# Nanobody substitutions against a putative oxidoreductase

Target, a putative oxidoreductase: MSSSLEGHVALVTGAGSGIGRATARALAEAGASVAVAGRRVGRLEELRDELEAEGRKILVLELDVTDEQAVAAAVRSTTEQLGRLDILVNNAGLMLLGPVENADTTDWTRMMDTNVMGLMYMTHAVLPELIRNQGTVVQISSVAARVVGRGSAVYNAAKFAVNGFSEGLRQEVTERGVRVVVIEPGTVETELREHITHAPSKAAITERVAKIRQLQSEDIAAAVLYAVTAPPHATVNEILIRPTDQA

Starting nanobody, numbered sequentially along the chain: QVQLVESGGGLVQAGGSLRLSCAASGRGSEFGTMGWFRQAPGKEREFVAAILWDDAITYYADSVKGRFTISRDNAKNTVYLQMNSLKPEDTAVYYCAAGDEDTLPPDPLFYEYWGQGTQVTVSS

Here is the predicted structure of the unmutated complex.
């Protein structure tokens, strides 16, 4: 199990923190060589140092996914330095919430550029390698691609676009042996916050949220690992995962 | 150890201005998001403003839009809150907060690191 990805190469975007960092670690600990990409080089170098101390092979790439030329260069660097590319995890993203009325629409552009265009640029750039290697692309989407809410309209739109793009892609590349996986983690509790704000004290609110048993980045990383280690004849196309206590 | 140190609080008359600073230091102090929360006596800690470090994208609570401005200085690893047109209801302890994620959530549970707080008192 811990060597199930030996000889495989993964590229993870947004790898400096959160789900991306946990996913890069899980893939490396399963035997993959991992390119970790993101804008915060120091955080990526810390991750590399930790994993190299465990005997893993990590490539650090400074990358803004909205820069299509930089995306192409990062993919080339991955194949040149690590030899191949089998797994892409698209995790880079922004969550900029607020009502539509009187919004600063440049925030919308930034969110769409990162969450949608950047994901599509990355997917486009890696696709020849994934076809060659019968590889896997993993899109870190969200429950926001399925359920909408007040204050998140544009974020919802971006995640719906990711799911739509991914299904279209899946139909094109399945016959080429490429697997397309969409992971949809629950978002933390906008609905529950309304109820929490009426709680009588900060201590009670903090204790209640701790009891909700929130999703951890490692839970999502485990879902990614499950999907990418599935036998070649089976594809995990979609995983929707919420905290158990959240309806 | 990450440390967030606030400064700039104090007493000011209604209609006045203050500028808060929060300097970040220590290993792991390269954050995705930094921001400000505040807590008045007997009330819950509430979101004030946040900034995505790399993009300088900002978000404000409705109660402070147009009056408060968040900014950052990369060289000093410092975030600022310029507070103009202060009202008595702005009286609170102001906390600097930082999170590893590239998100602007108003929920304090998304911020891993917190300063000690600085008092702002707005007299009528």
């Amino acid at each position: 199990m811990s060597s199930s990805l030996e000889g495989h190469v993964a590229l993870v975007t947004g790898a400096g923190s959160g789900i991306g960092r946990a996913t890069a670690r899980a893939l490396a600990e399963a035997g993959a060589s991992v390119a970790v990409a993101g804008r915060r080089v120091g955080r990526l170098e810390e991750l590399r140092d930790e994993l190299e101390a465990e005997g893993r092979k990590i490539l650090v790439l400074e990358l803004d996914v909205t820069d299509e030329q930089a995306v192409a260069a990062a993919v080339r660097s991955t194949t040149e330095q690590l030899g191949r590319l089998d797994i892409l995890v698209n995790n880079a993203g922004l969550m900029l919430l607020g009502p539509v009325e009187n919004a600063d629409t440049t925030d919308w552009t930034r969110m769409m550029d990162t969450n949608v265009m950047g994901l599509m640029y990355m997917t486009h750039a890696v696709l020849p390698e994934l076809i060659r290697n019968q590889g896997t692309v993993v899109q870190i989407s969200s429950v926001a691609a399925r359920v909408v809410g007040r204050g998140s309209a544009v974020y919802n739109a971006a995640k719906f676009a990711v799911n739509g793009f991914s299904e279209g892609l899946r139909q094109e590349v399945t016959e080429r042996g490429v697997r397309v996986v969409v992971i949809e983690p629950g978002t933390v509790e906008t609905e529950l916050r309304e109820h929490i704000t009426h709680a009588p004290s900060k201590a009670a609110i903090t204790e209640r949220v701790a009891k909700i048993r929130q999703l951890q980045s490692e839970d999502i990383a485990a879902a990614v690992l499950y999907a990418v280690t599935a036998p070649p004849h089976a594809t995990v196309n979609e995983i929707l995962i919420r905290p158990t206590d959240q309806a | 150890q990450v440390q967030l140190v606030e400064s700039g609080g104090g007493l000011v008359q209604a209609g006045g201005s203050l500028r808060l600073s929060c300097a970040a230091s220590g290993r792991g102090s390269e954050f995705g998001t930094m921001g400000w929360f505040r807590q008045a006596p007997g009330k819950e800690r509430e979101f004030v403003a946040a900034i995505l470090w790399d993009d300088a994208i900002t978000y404000y609570a409705d109660s402070v839009k147009g009056r408060f401005t968040i900014s950052r200085d990369n060289a000093k690893n410092t975030v600022y809150l310029q507070m103009n047109s202060l009202k008595p209801e702005d009286t609170a302890v102001y906390y600097c907060a930082a999170g590893d994620e590239d998100t602007l959530p108003p929920d304090p549970l998304f911020y891993e690191y917190w300063g000690q707080g600085t008092q702002v008192t707005v007299s009528s």

All structures and binding outcomes here come from computation rather than experiment.

## Mutant 1

Q: With the starting nanobody as the template, what does p.Thr103Ile + p.Leu109Ile in CDR3 do?

A: Predicted binding is essentially unchanged, so the template stays. Each isoleucine inherits its predecessor's nonpolar contact, position 103 with target Met95 and position 109 with target Val209.

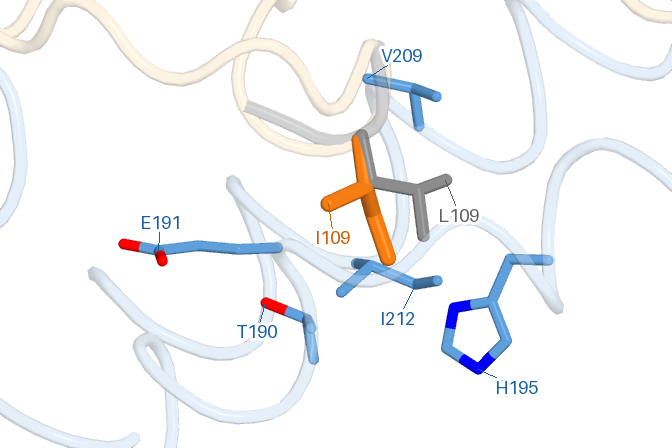
p.Leu109Ile near target Val209 and Ile212, with the old binder overlaid on the new pose: old side chain gray, new orange, target residues blue. Here and below, any dashes link polar atoms that lie close in one sampled model; some don't hold up in repeat predictions, and the text doesn't count them.

## Mutant 2

Q: How does p.Glu30Gly (CDR1) + p.Ala56Gly (CDR2) fare?

A: Predicted binding is reduced, and no reliable pose emerges. Glu30 lies against target Arg40 and Arg43 and hydrogen-bonds to the backbone of Gly42 and Arg43, whereas Ala56 only grazes target Arg110. Losing the glutamate may matter most, though either glycine could loosen its loop.

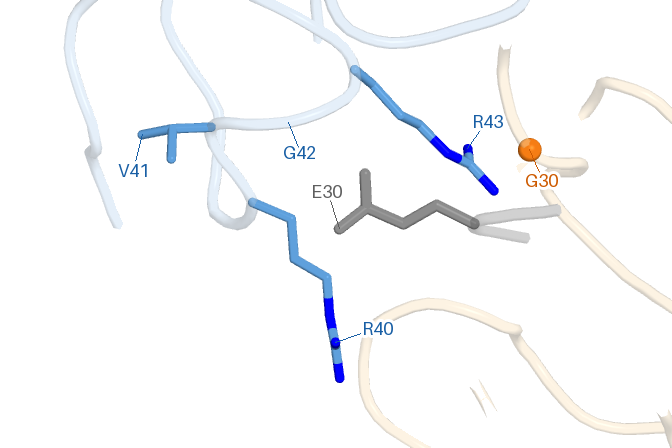
p.Glu30Gly beside target Arg40, Gly42 and Arg43.

## Mutant 3

Q: What follows from p.Ala56Ile (CDR2) + p.Leu109Ile (CDR3)?

A: The pair reduces predicted binding and leaves the pose uncertain. Ile109 is tolerated in mutant 1, so suspicion falls on Ile56, whose branched side chain may not fit beside target Arg110.

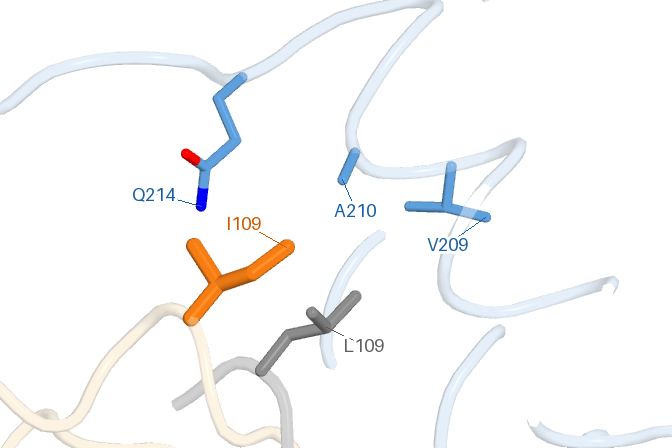
p.Leu109Ile with target Val209, Ala210 and Gln214.

## Mutant 4

Q: What is the effect of p.Ile57Tyr (CDR2) + p.Asp107Tyr (CDR3)?

A: Predicted binding is reduced, without a dependable pose. Binder Asp107 sits near the like-charged target Glu189, so removing its charge could be favorable. Ile57, however, nestles against target Leu96 and Arg110, where a ring may be too bulky.

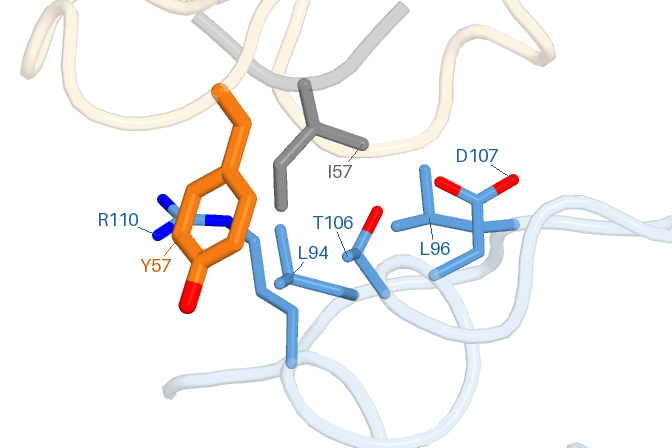
p.Ile57Tyr among target Leu96, Asp107 and Arg110.

## Mutant 5

Q: How does p.Tyr59Trp (CDR2) + p.Leu104Tyr (CDR3) compare with the template?

A: Predicted binding is reduced, and the mutant cannot be placed confidently. Tyr59 brushes target Leu97 and Gly98, while Leu104 rests on target Leu96 and forms a backbone-to-backbone hydrogen bond with Met95. Larger rings may disrupt this close approach.

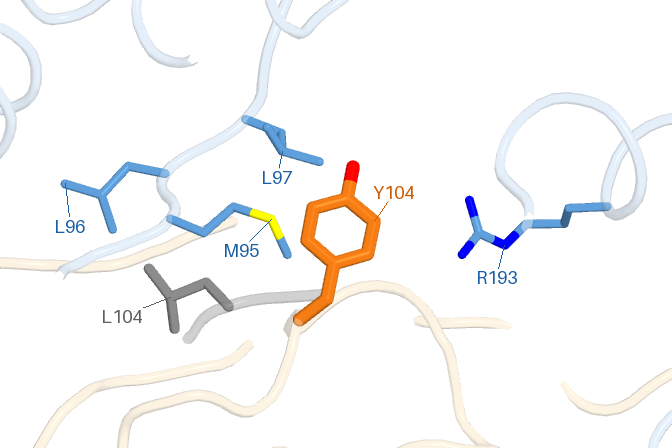
p.Leu104Tyr near target Met95, Leu96 and Leu97, with the mutant overlaid on the earlier pose.

## Mutant 6

Q: What happens with p.Ile57Lys (CDR2) + p.Asp107Tyr (CDR3)?

A: Predicted binding is about the same, and the template is kept. Lys57 trades packing on target Leu96 and Arg110 for salt bridges with target Asp104 and Asp107, and Tyr107 meets target Leu192. As the pose shifts, binder Gly28, Glu30 and Trp53 gain contacts while Phe31 and Asp100 lose backbone hydrogen bonds, perhaps evening things out. Mutant 4 differs only at position 57, so lysine appears to suit it better than tyrosine.

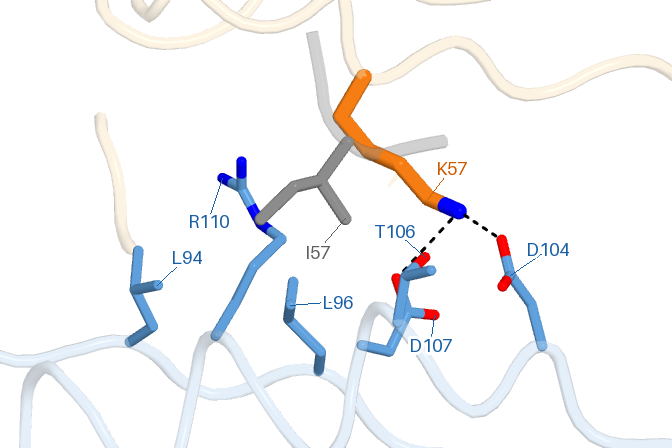
p.Ile57Lys with target Asp104, Asp107 and Arg110.

## Mutant 7

Q: What comes of p.Phe31Pro (CDR1) + p.Pro105Ile + p.Pro106Gly (both CDR3)?

A: Together they reduce predicted binding, and the pose is unresolved. Phe31's backbone hydrogen-bonds to target Arg40, Pro105 has no lasting contact, and Pro106 skims target Arg193. Moving prolines in and out may reshape both loops.

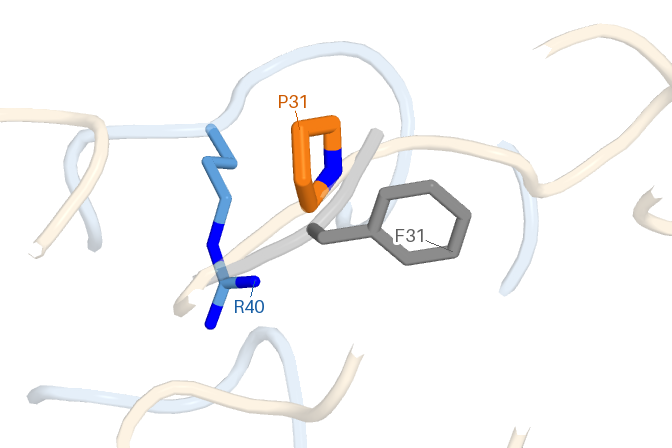
p.Phe31Pro beside target Arg40, with the mutant overlaid on the earlier pose.

## Mutant 8

Q: What does p.Asp100Glu + p.Asp102Tyr in CDR3 do?

A: Predicted binding is reduced, with no trustworthy pose. Asp100 and Asp102 form salt bridges with target Arg43 and Arg40, respectively. Glutamate moves one charge outward and tyrosine removes the other, plausibly spoiling the match to these arginines.

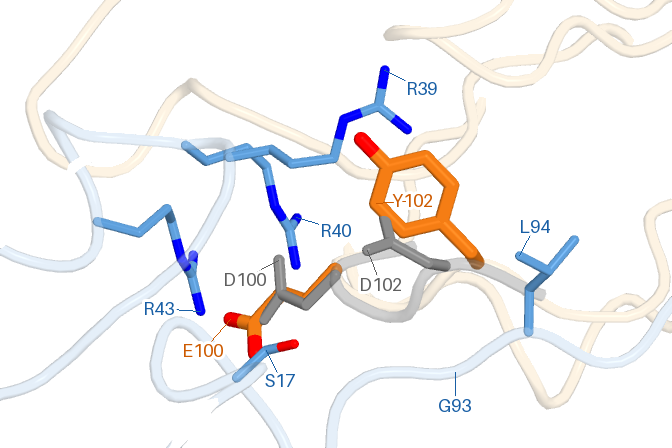
p.Asp100Glu + p.Asp102Tyr near target Arg39, Arg40 and Arg43.

## Mutant 9

Q: How does p.Asp55Thr (CDR2) + p.Leu109Tyr (CDR3) perform?

A: Here predicted binding is reduced and the placement is doubtful. Threonine cannot keep Asp55's salt bridge with target Arg39, and tyrosine may crowd target Val209, which Leu109 touches. Either could be responsible.

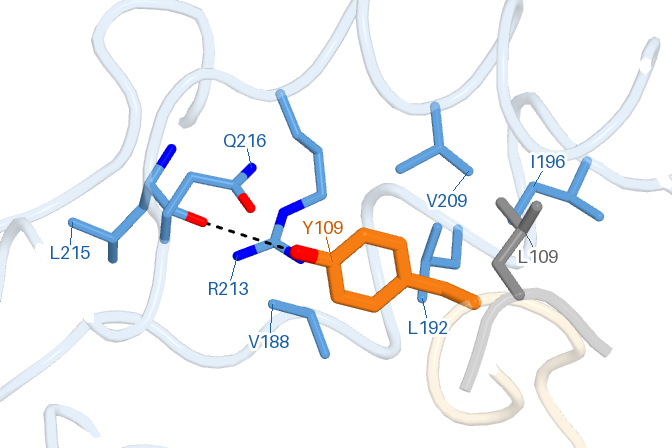
p.Leu109Tyr among target Val188, Leu192 and Val209.

## Mutant 10

Q: What results from p.Asp54Leu (CDR2) + p.Pro105Ser + p.Leu109Ile (both CDR3)?

A: Predicted binding is improved, making this the new template. Leu54 gives up a salt bridge with target Arg39 but still packs against it, probably along its nonpolar stem. Ser105 lightly touches target Leu97 and Thr190, and position 109 moves from target Val209 to Glu189.

In the shifted pose, binder Glu101 gains a hydrogen bond to target Ser17 and Phe110 reaches target Met95, while Phe31 and Asp102 lose their bonds to target Arg40. No single substitution can be credited.

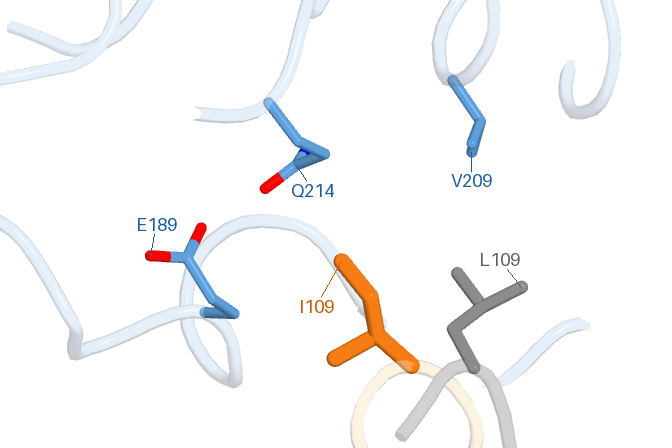
p.Leu109Ile with target Glu189, Val209 and Gln214.

## Mutant 11

Q: On this template, what does p.Asp107Tyr + p.Pro108Glu in CDR3 do?

A: The pair improves predicted binding and is carried forward. Position 107 exchanges contact with target Thr190 and a salt bridge to Arg193 for packing on Leu192. Pro108 only brushes target Arg193, whereas Glu108 forms a salt bridge with Lys202. The pose shifts, letting framework Arg45 hydrogen-bond through its backbone to target Lys202 and Ile109 reach target Val188. Tyr107 brings no overall gain in mutants 4 and 6, so its value may depend on context.

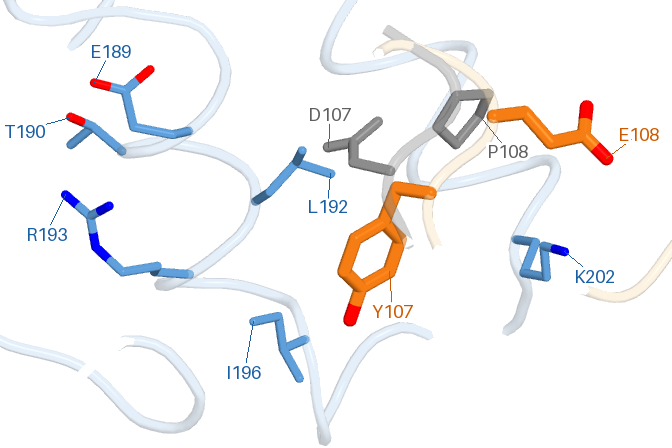
p.Asp107Tyr + p.Pro108Glu near target Leu192, Arg193 and Lys202.

## Mutant 12

Q: How does p.Arg27Thr (CDR1) + p.Phe110Met (CDR3) compare?

A: With predicted binding practically unchanged, neither substitution is kept. Thr27 removes a positive charge near target Arg43, and binder Glu30 gains a backbone hydrogen bond to that arginine. Met110 keeps phenylalanine's contact with target Val188 and adds Glu189, but loses Met95 and Leu192. These effects may cancel.

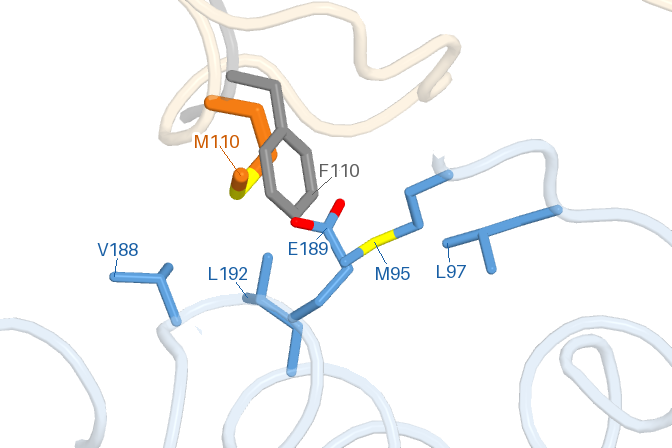
p.Phe110Met among target Met95, Val188, Glu189 and Leu192.

## Mutant 13

Q: What follows from p.Gly32Asp (CDR1) + p.Asp55Trp (CDR2) + p.Glu101His (CDR3)?

A: Predicted binding is greatly reduced, and no credible pose remains. In the template, Gly32 grazes target Arg40, Asp55 forms salt bridges with target Arg39 and Arg110, and Glu101 hydrogen-bonds to target Ser17 and Gly18. Tryptophan, like threonine in mutant 9, lacks Asp55's charge, but the other substitutions may share the blame.

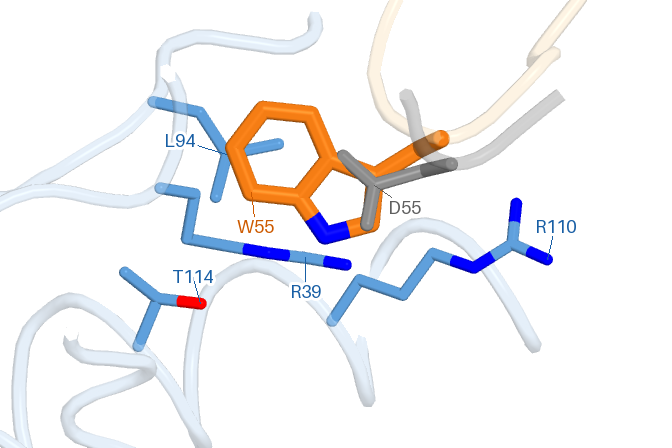
p.Asp55Trp beside target Arg39 and Arg110.

## Mutant 14

Q: What is the effect of p.Tyr107Asp + p.Glu112Gln in CDR3?

A: Predicted binding is reduced. Position 107 leaves target Leu192 and finds no stable partner. The pose shifts, separating binder Arg45 from target Lys202 and binder Ile109 from target Val188. Position 112 has no lasting contact before or after, so losing the tyrosine is the likelier cause.

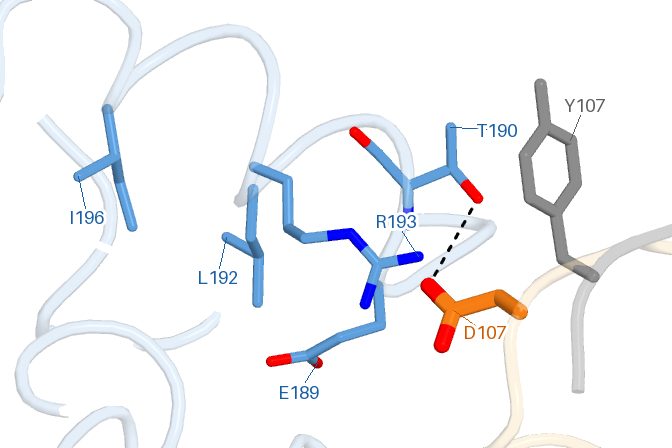
p.Tyr107Asp near target Glu189, Leu192 and Arg193.

## Mutant 15

Q: What happens with p.Phe31Leu + p.Thr33Val in CDR1?

A: Predicted binding is improved, and the mutant becomes the template. Position 31 goes from brushing target Arg40 to a backbone hydrogen bond with it, while position 33 still has no regular contact. Binder Glu30 gains hydrogen bonds to target Gly42 and Arg43, and Arg27 moves away from the like-charged Arg43, although Asp100 loses a backbone bond to target Arg40. The benefit may be indirect, through a better-seated loop.

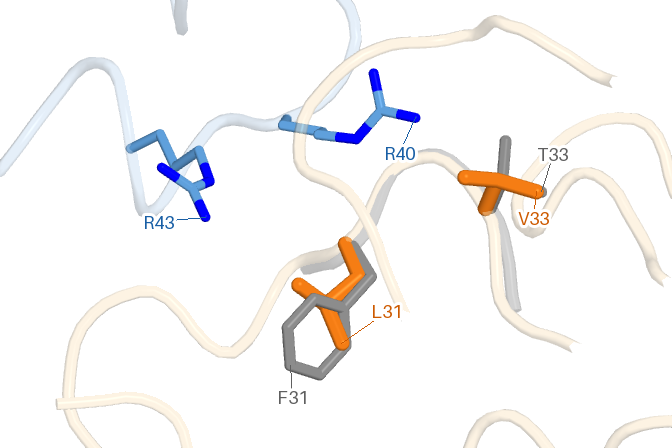
p.Phe31Leu + p.Thr33Val with target Arg40 and Arg43.

## Mutant 16

Q: How does p.Gly28Pro (CDR1) + p.Asp102Asn + p.Glu108Asp (both CDR3) fare?

A: The trio sharply reduces predicted binding and leaves the pose undetermined. Proline could distort Gly28's backbone hydrogen bond to target Arg43. Asparagine cannot sustain Asp102's salt bridges with target Arg39 and Arg40, and the shorter Asp108 may miss target Lys202. Their separate effects are unknown.

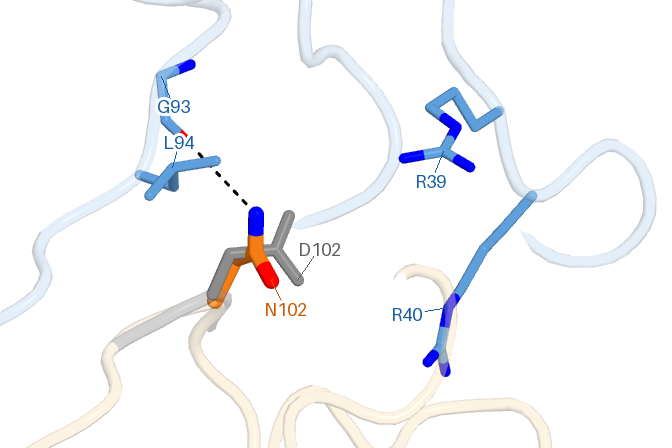
p.Asp102Asn near target Arg39, Arg40 and Leu94.

## The overall best design

Mutant 15 ranks highest, with a confidently modelled interface and greatly improved predicted binding over the start. It carries p.Phe31Leu + p.Thr33Val + p.Asp54Leu + p.Pro105Ser + p.Asp107Tyr + p.Pro108Glu + p.Leu109Ile.

Its sequence: QVQLVESGGGLVQAGGSLRLSCAASGRGSELGVMGWFRQAPGKEREFVAAILWLDAITYYADSVKGRFTISRDNAKNTVYLQMNSLKPEDTAVYYCAAGDEDTLSPYEIFYEYWGQGTQVTVSS

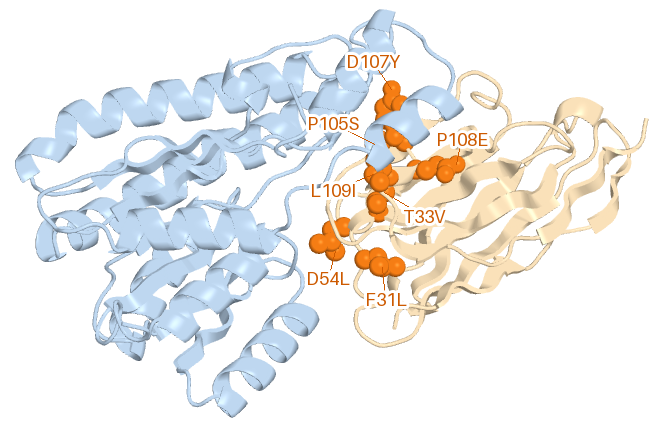
The whole final complex, target pale blue and binder pale orange, with side chains that differ from the start as orange spheres.

## What this target wants from a binder

The predictions favor acidic side chains facing the target's basic residues: Glu30 and Asp100 at Arg43, Asp55 at Arg39 and Arg110, Asp102 at Arg39 and Arg40, and Glu108 at Lys202. Binder Glu101 adds hydrogen bonds to target Ser17 and Gly18. Position 54, though beside the arginines, accepts leucine.

They also favor nonpolar packing. Binder Leu52 and Leu104 cover target Leu96, while Tyr107, Ile109 and Phe110 together cover target Met95, Val188 and Leu192. Backbone hydrogen bonds hold binder positions 102 and 104 to target Met95 and Leu97, and positions 28, 30 and 31 to target Arg40 and Arg43.

The modelling argues against removing the charges at binder positions 30, 55 and 102, adding bulk at 56, placing rings at 57, 104 or 109, and putting proline at 28 or 31. Because every mutant combines substitutions, these position-by-position preferences remain inferences.